# Side-chain replacements in a minibinder against a bacterial ferritin/DPS protein

The target is a bacterial ferritin/DPS domain-containing protein.

Target sequence: MSESNRRQIAEALTEYLADVTIVYYKTHGFHWNIEGPNFYSLHIMLEKFYEEIWESMDEVAERIRALGEKVPPGLSDLLKIASIKEAETAPKGLLMMQVLRGDYLALAKKSHDVGVIATSFGDTITTDMMTEKATFLEKAAWMLQSTIND

Starting binder: GMTITEIIDEIIDEAEGFSEDEIKALIREKAAEYPDKFARLFEIETGDLTDEEVEDLAAFIATQLEYRQ

Predicted structure:
Amino acid sequence: MSESNRRQIAEALTEYLADVTIVYYKTHGFHWNIEGPNFYSLHIMLEKFYEEIWESMDEVAERIRALGEKVPPGLSDLLKIASIKEAETAPKGLLMMQVLRGDYLALAKKSHDVGVIATSFGDTITTDMMTEKATFLEKAAWMLQSTIND
Amino acid sequence: GMTITEIIDEIIDEAEGFSEDEIKALIREKAAEYPDKFARLFEIETGDLTDEEVEDLAAFIATQLEYRQ
């Protein structure tokens, strides 16, 4: 794979890393702030989600390094890159779950788009990684939808 | 019957190009039509949404519209 192709994949992965970093903090922050009749189950569910999302950040960052590119270590730089919006406050009730569902679906779409770029350059490793991330995020989004609906 | 996620998706679809005030008005209209669904969403007794609840949902709707771009 050419150096130019590796750089393009790493740029796409860096955009994903910025977005997944925001989604990690939103999931963890809502886990801190959740209240209501379903508190215990949602507190545990969000913990499992942010643990998976946290692990995926390291996997993506190390893939960028394996492609020969540097990873921005600073949160302020990642915030400038990210397209997913950080939370300013934790919304009331199940709207927290609706916010996370929207973010998980947006991040899953980004994962798919990065996978398309990787496939176009024959990078089956990045393609497989992004498919796995999209799979988790879409399942988590379904679980959030099921929580919100009766 | 419609689920709250279906109702919210309808709001997002209808709200394209809306101002913040128009989004808030649409939210209040839908909450009046489906009071039990919105009461469940915010974990409140009735679908009588506070200004804060309307603002929070409107901000969510606006964000979803931005993600579509």

Every structure and binding outcome here is a computed prediction, and none has been measured in an experiment.

## Binder helices 3 and 4

Trial 1. With F42T, the binder likely ranks far below the baseline, which for now is the starting design. Phe42, in binder helix 3, rests against the target's Leu95, whereas threonine makes no lasting contact with the target. A small, partly polar side chain probably cannot cover that leucine as the broad hydrophobic ring does. Phe42 stays.

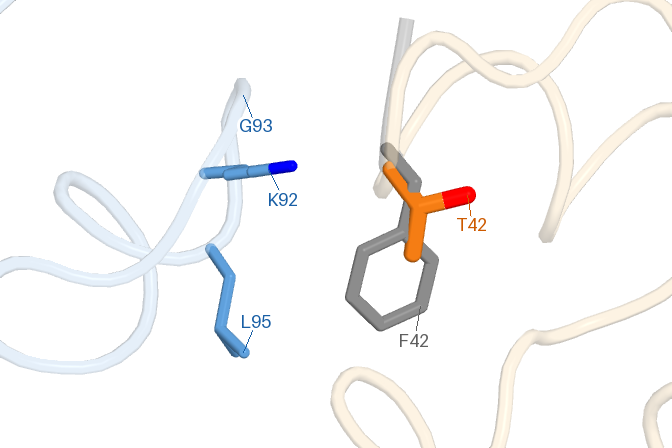
F42T near the target's Lys92, Gly93 and Leu95, with the old side chain gray, the new one orange and target residues blue. Each close-up shows one of several predicted models, with close polar atoms joined by dashes; a bond that most other predictions lack is treated as absent in the text.

Trial 2. E66D is predicted to leave affinity about as is. Glu66, in helix 4, forms a salt bridge with the target's Lys85. Aspartate keeps the charge but is a carbon shorter and only grazes the lysine. The bridge seems to contribute little, and the baseline is unchanged.

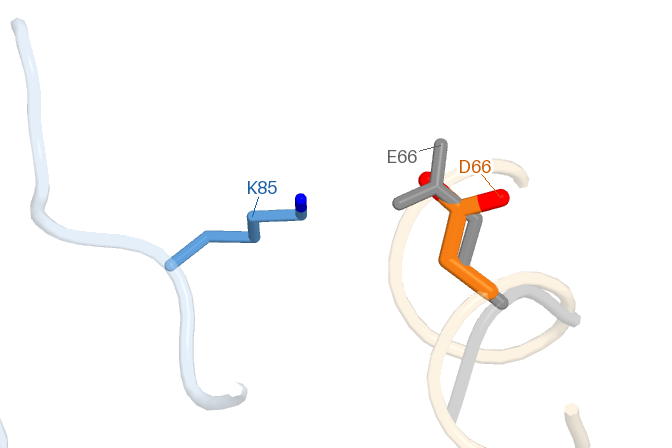
E66D beside the target's Lys85.

Trial 3. On this prediction, A62Q would make binding essentially no different. Neither alanine nor the longer, polar glutamine engages the target from this spot on helix 4, which presumably explains the indifference. Ala62 is kept.

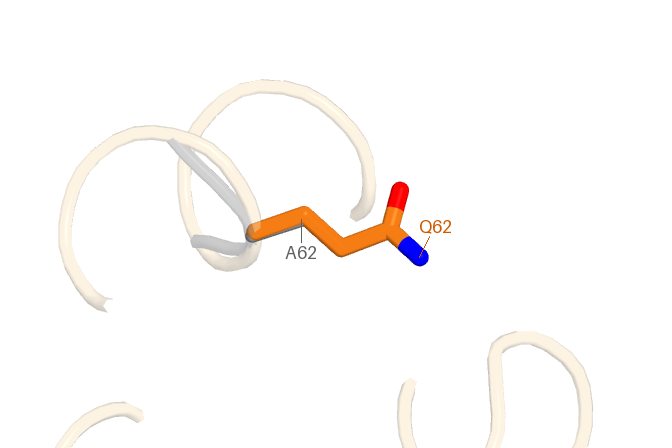
A62Q, with no target residue close enough to draw.

Trial 4. With F60M, the binder likely ranks alongside the baseline. Phe60, in helix 4, lies across the target's Leu95, Gln98 and Val99, and methionine keeps Gln98 and Val99 but lets go of Leu95. Elsewhere, the binder's Thr5 reaches target Arg101, and its Leu41 gains a backbone-to-backbone hydrogen bond with Leu95. A flexible hydrophobic chain appears to be an adequate stand-in for the ring, but it is not adopted.

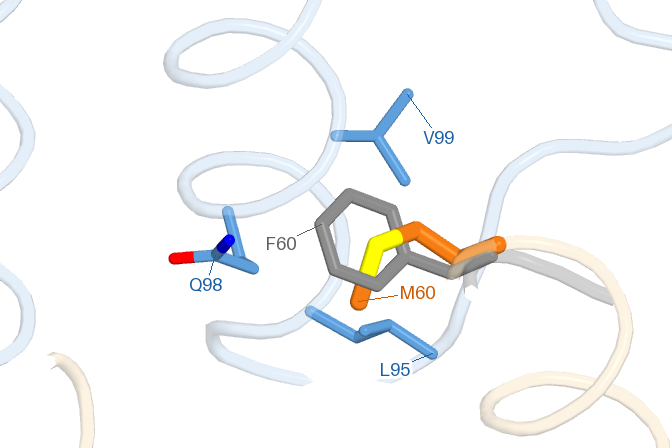
F60M against the target's Leu95, Gln98 and Val99.

## The binder's N-terminal end and the loop after helix 3

Trial 5. I4V improves predicted affinity for the target. Ile4, in helix 1, touches the target's Ile148. Valine, a carbon smaller, preserves that hydrophobic contact, and its backbone now hydrogen bonds to target Asn149. The binder's Thr5 also meets Arg101, while its Leu41 both nestles against Leu95 and bonds to that residue's backbone.

The smaller side chain may let the binder settle more snugly. However, the Arg101 contact and the Leu95 backbone bond also appear with F60M, so they are unlikely to be the whole explanation. The Val4 design becomes the baseline.

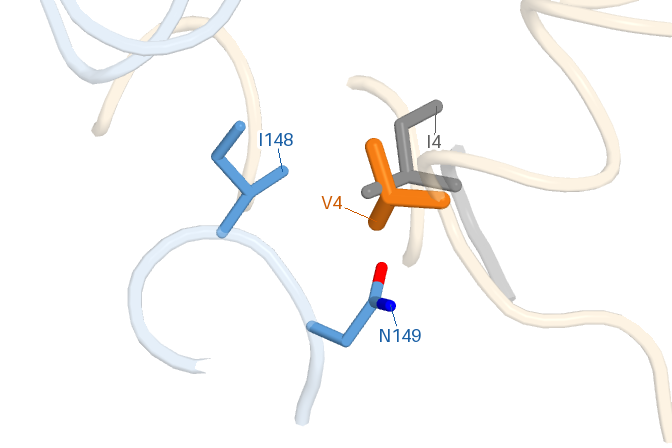
I4V next to the target's Ile148 and Asn149.

Trial 6. On this prediction, E43Q would leave binding about the same. Glu43, in the loop after helix 3, leans on the target's Gly93 and Leu94, and glutamine does likewise. The two have nearly the same shape, so the negative charge looks unnecessary here. Glu43 remains.

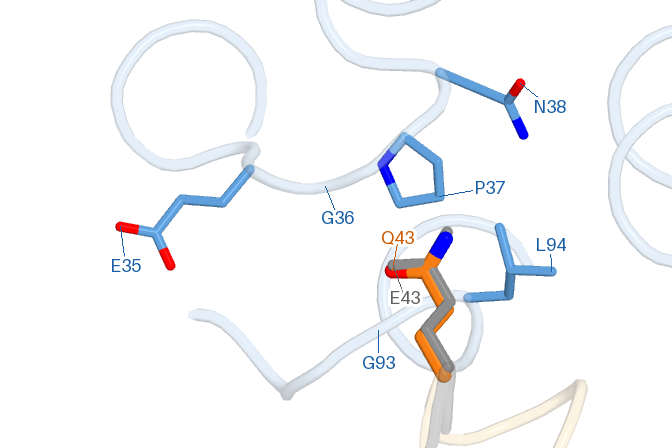
E43Q among the target's Pro37, Gly93 and Leu94.

Trial 7. With T5V, the binder likely ranks level with the baseline. Thr5, in helix 1, contacts the target's Arg101, Gln145, Ile148 and Asn149, and hydrogen bonds to Asn149 through both backbone and hydroxyl. Valine swaps that hydroxyl for a methyl, losing the side-chain bond and the Arg101 contact but keeping the rest. The binder's Ile8 also slips off Gln98. The branched shape and backbone bond may matter more than the hydroxyl. Thr5 is retained.

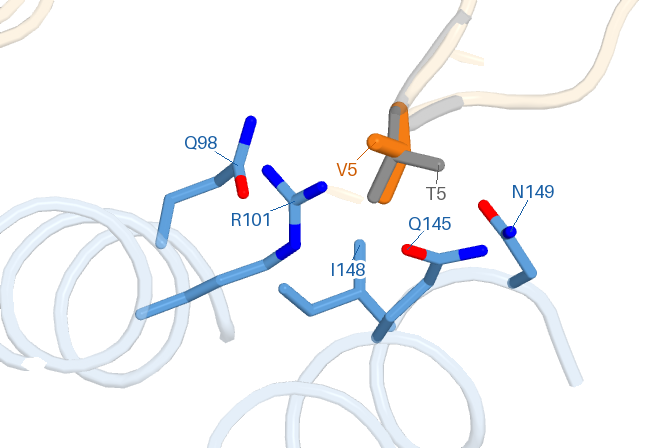
T5V with the target's Arg101, Gln145, Ile148 and Asn149.

Trial 8. D9E leaves the computed affinity roughly where it is. In the baseline, Asp9 of helix 1 forms a salt bridge with the target's Arg101. The longer glutamate finds no stable partner, and the binder's Ile8 again loses Gln98. This bridge also looks dispensable, perhaps because water competes well for surface charges. Asp9 stays.

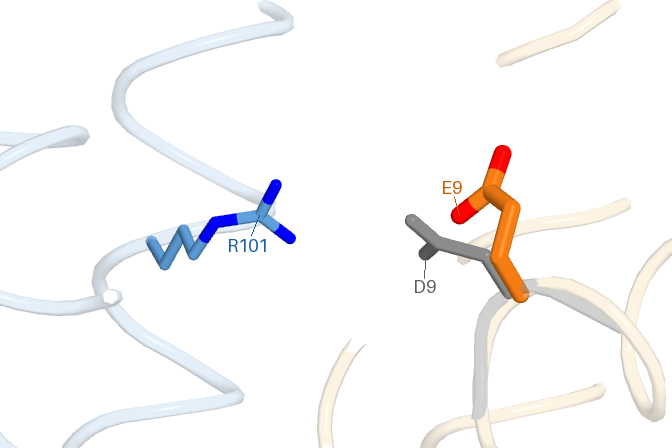
D9E near the target's Arg101.

Trial 9. On this prediction, T3S would make little difference to binding. Thr3, in the loop leading into helix 1, sits against the target's Asn149. Serine holds the same contact, suggesting that threonine's extra methyl adds little. The baseline carries on unchanged.

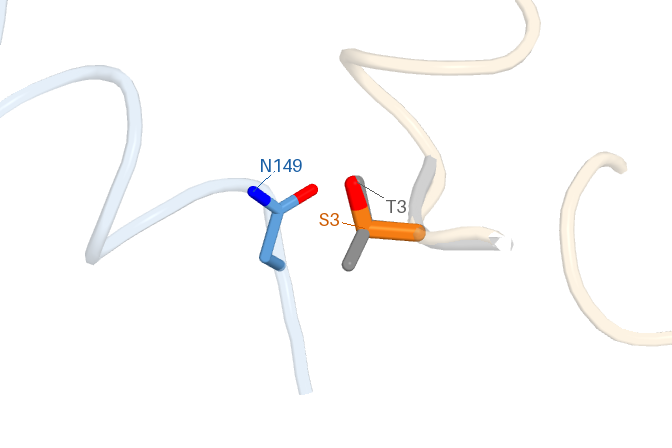
T3S beside the target's Asn149.

Trial 10. With I8V, the binder likely ranks about even with the baseline. Ile8, in helix 1, reaches the target's Gln98, which the shorter valine only brushes, and the binder's Thr5 loses Arg101. Contact between a hydrocarbon side chain and this polar residue is probably worth little. Ile8 is kept.

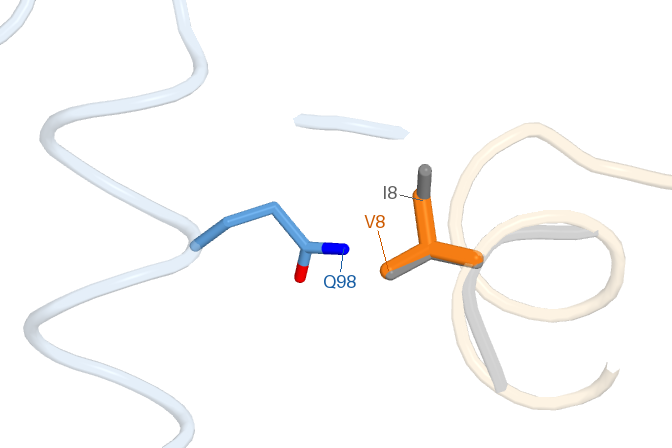
I8V facing the target's Gln98.

## The surfaces facing target Lys92, Lys85 and Arg101

Trial 11. E53W sharply weakens predicted affinity. Glu53, in helix 4, has no persistent contact with the target. Tryptophan does reach the target's Lys92, but the binder's Leu41 and Phe42 both lose their packing against Leu95. The bulky ring plausibly props the binder away from that leucine, trading valuable hydrophobic contact for a poorer one. Removing a negative charge near the lysine could also contribute. Glu53 stays.

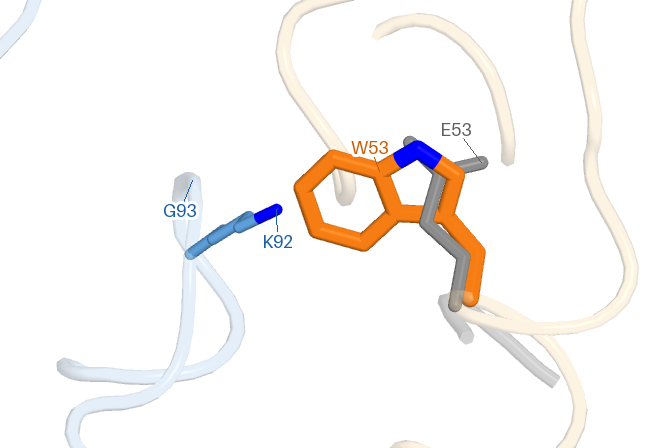
E53W by the target's Lys92 and Gly93.

Trial 12. On this prediction, E66R would leave binding much the same. The salt bridge from the binder's Glu66 to target Lys85 gives way to a glancing contact between like charges. With both aspartate and arginine tolerated, charge pairing seems unimportant at this end of helix 4. The replacement is not carried forward.

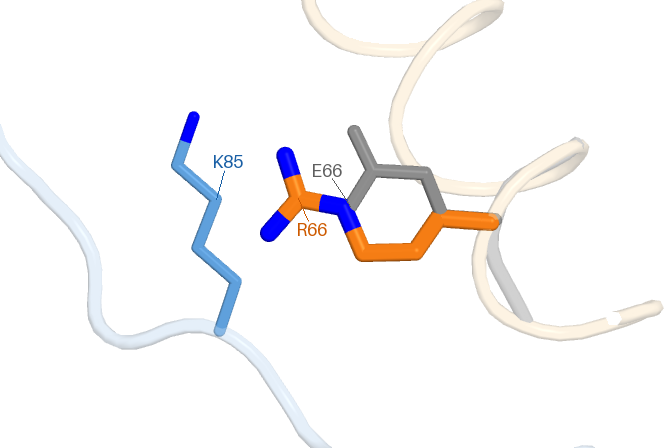
E66R beside the target's Lys85.

Trial 13. With D9Y, the binder likely ranks alongside the baseline. Tyrosine gives up Asp9's salt bridge to target Arg101 and only skims Arg101 and Gln98. Nearby, the binder's Thr5 gains contact with Gln98 and hydrogen bonds to both Gln98 and Gln145. Meanwhile its Thr3 loses Asn149, and its Val4 loses Ile148 and the backbone bond to Asn149. Helix 1 appears to shift into a different but comparable arrangement. Asp9 is retained.

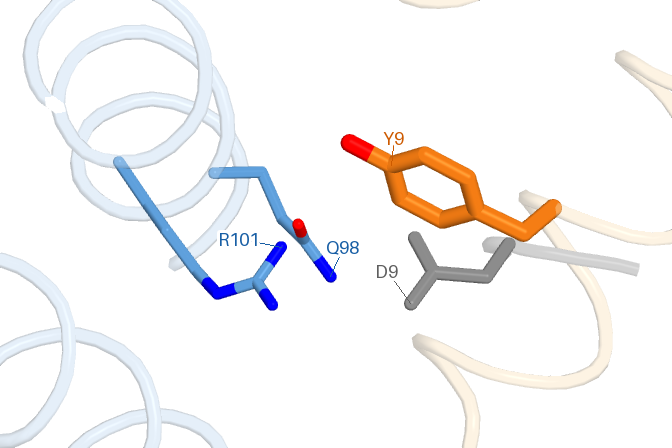
D9Y near the target's Gln98 and Arg101.

## Helix 4 beside target Leu95

Trial 14. F60H improves the predicted affinity. Like Phe60, histidine lays a flat ring over the target's Leu95, Gln98 and Val99, but it also hydrogen bonds to Gln98. This patch mixes hydrophobic side chains with a polar amide, and a ring containing nitrogen can suit both. Neither phenylalanine nor methionine offers a comparable bond, making it the likely source of the gain. His60 joins Val4 in the baseline.

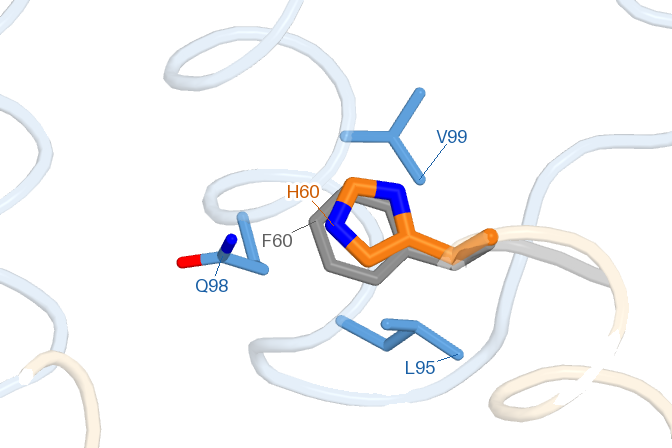
F60H against the target's Leu95, Gln98 and Val99.

Trial 15. On this prediction, D56E would make binding no stronger or weaker to speak of. Asp56, in helix 4, just grazes the target's Leu95. The longer glutamate hydrogen bonds to the backbone of target Lys92, and the binder's Glu53 comes into contact with that lysine too. The contacts don't explain why these additions bring no benefit. Asp56 stays.

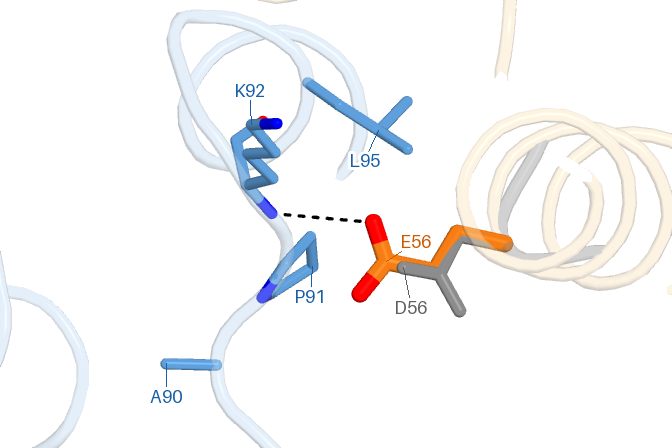
D56E near the target's Pro91, Lys92 and Leu95.

Trial 16. With D56N, the binder likely ranks level with the baseline. Asparagine removes Asp56's charge at about the same size and makes the same faint contact with target Leu95. Neither charge nor a little extra length seems to matter here, and the replacement is dropped.

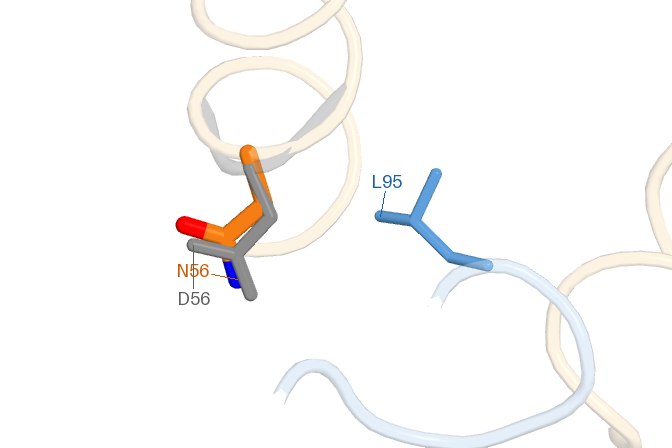
D56N beside the target's Leu95.

## What this target wants from a binder

The best design carries I4V and F60H. It is predicted to bind far better than the starting design, and its interface is modelled with confidence.

Final binder: GMTVTEIIDEIIDEAEGFSEDEIKALIREKAAEYPDKFARLFEIETGDLTDEEVEDLAAHIATQLEYRQ

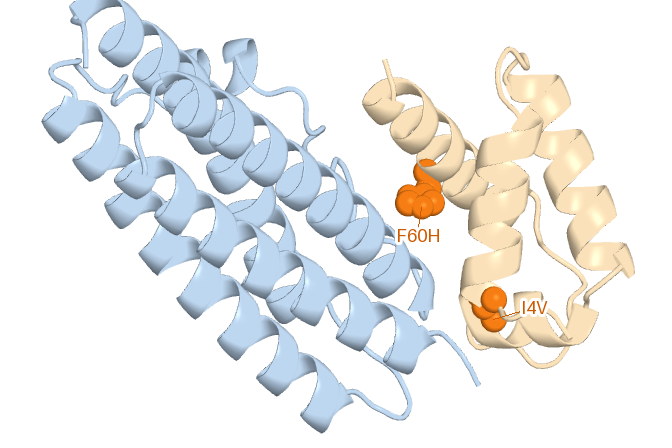
The whole final complex, with the target pale blue, the binder pale orange and side chains that differ from the start as orange spheres.

Above all, the predictions favor keeping the target's Leu95 covered by the binder's Leu41 and Phe42, with a large hydrophobic side chain at 42. At binder position 60 they favor histidine, which spans Leu95 and Val99 while bonding to Gln98. At position 4 they prefer valine to isoleucine beside target Ile148, with a small branched neighbor at 5 and backbone bonds to Asn149.

The modelled interface also includes the binder's Arg40, bonding to the target backbone from Thr147 to Asn149, its Lys37, paired with Asp150, and its Tyr67, bonding to Asp103 and the Lys85 backbone. These positions go untested, as does Leu41, so their individual importance is unknown.

Binder positions 3, 8, 9, 43, 56, 62 and 66 tolerate the replacements tried, and the salt bridges to target Arg101 and Lys85 look optional. What the predictions argue against is a small polar residue at 42 or a bulky ring at 53, both of which cost the binder hydrophobic contact with Leu95.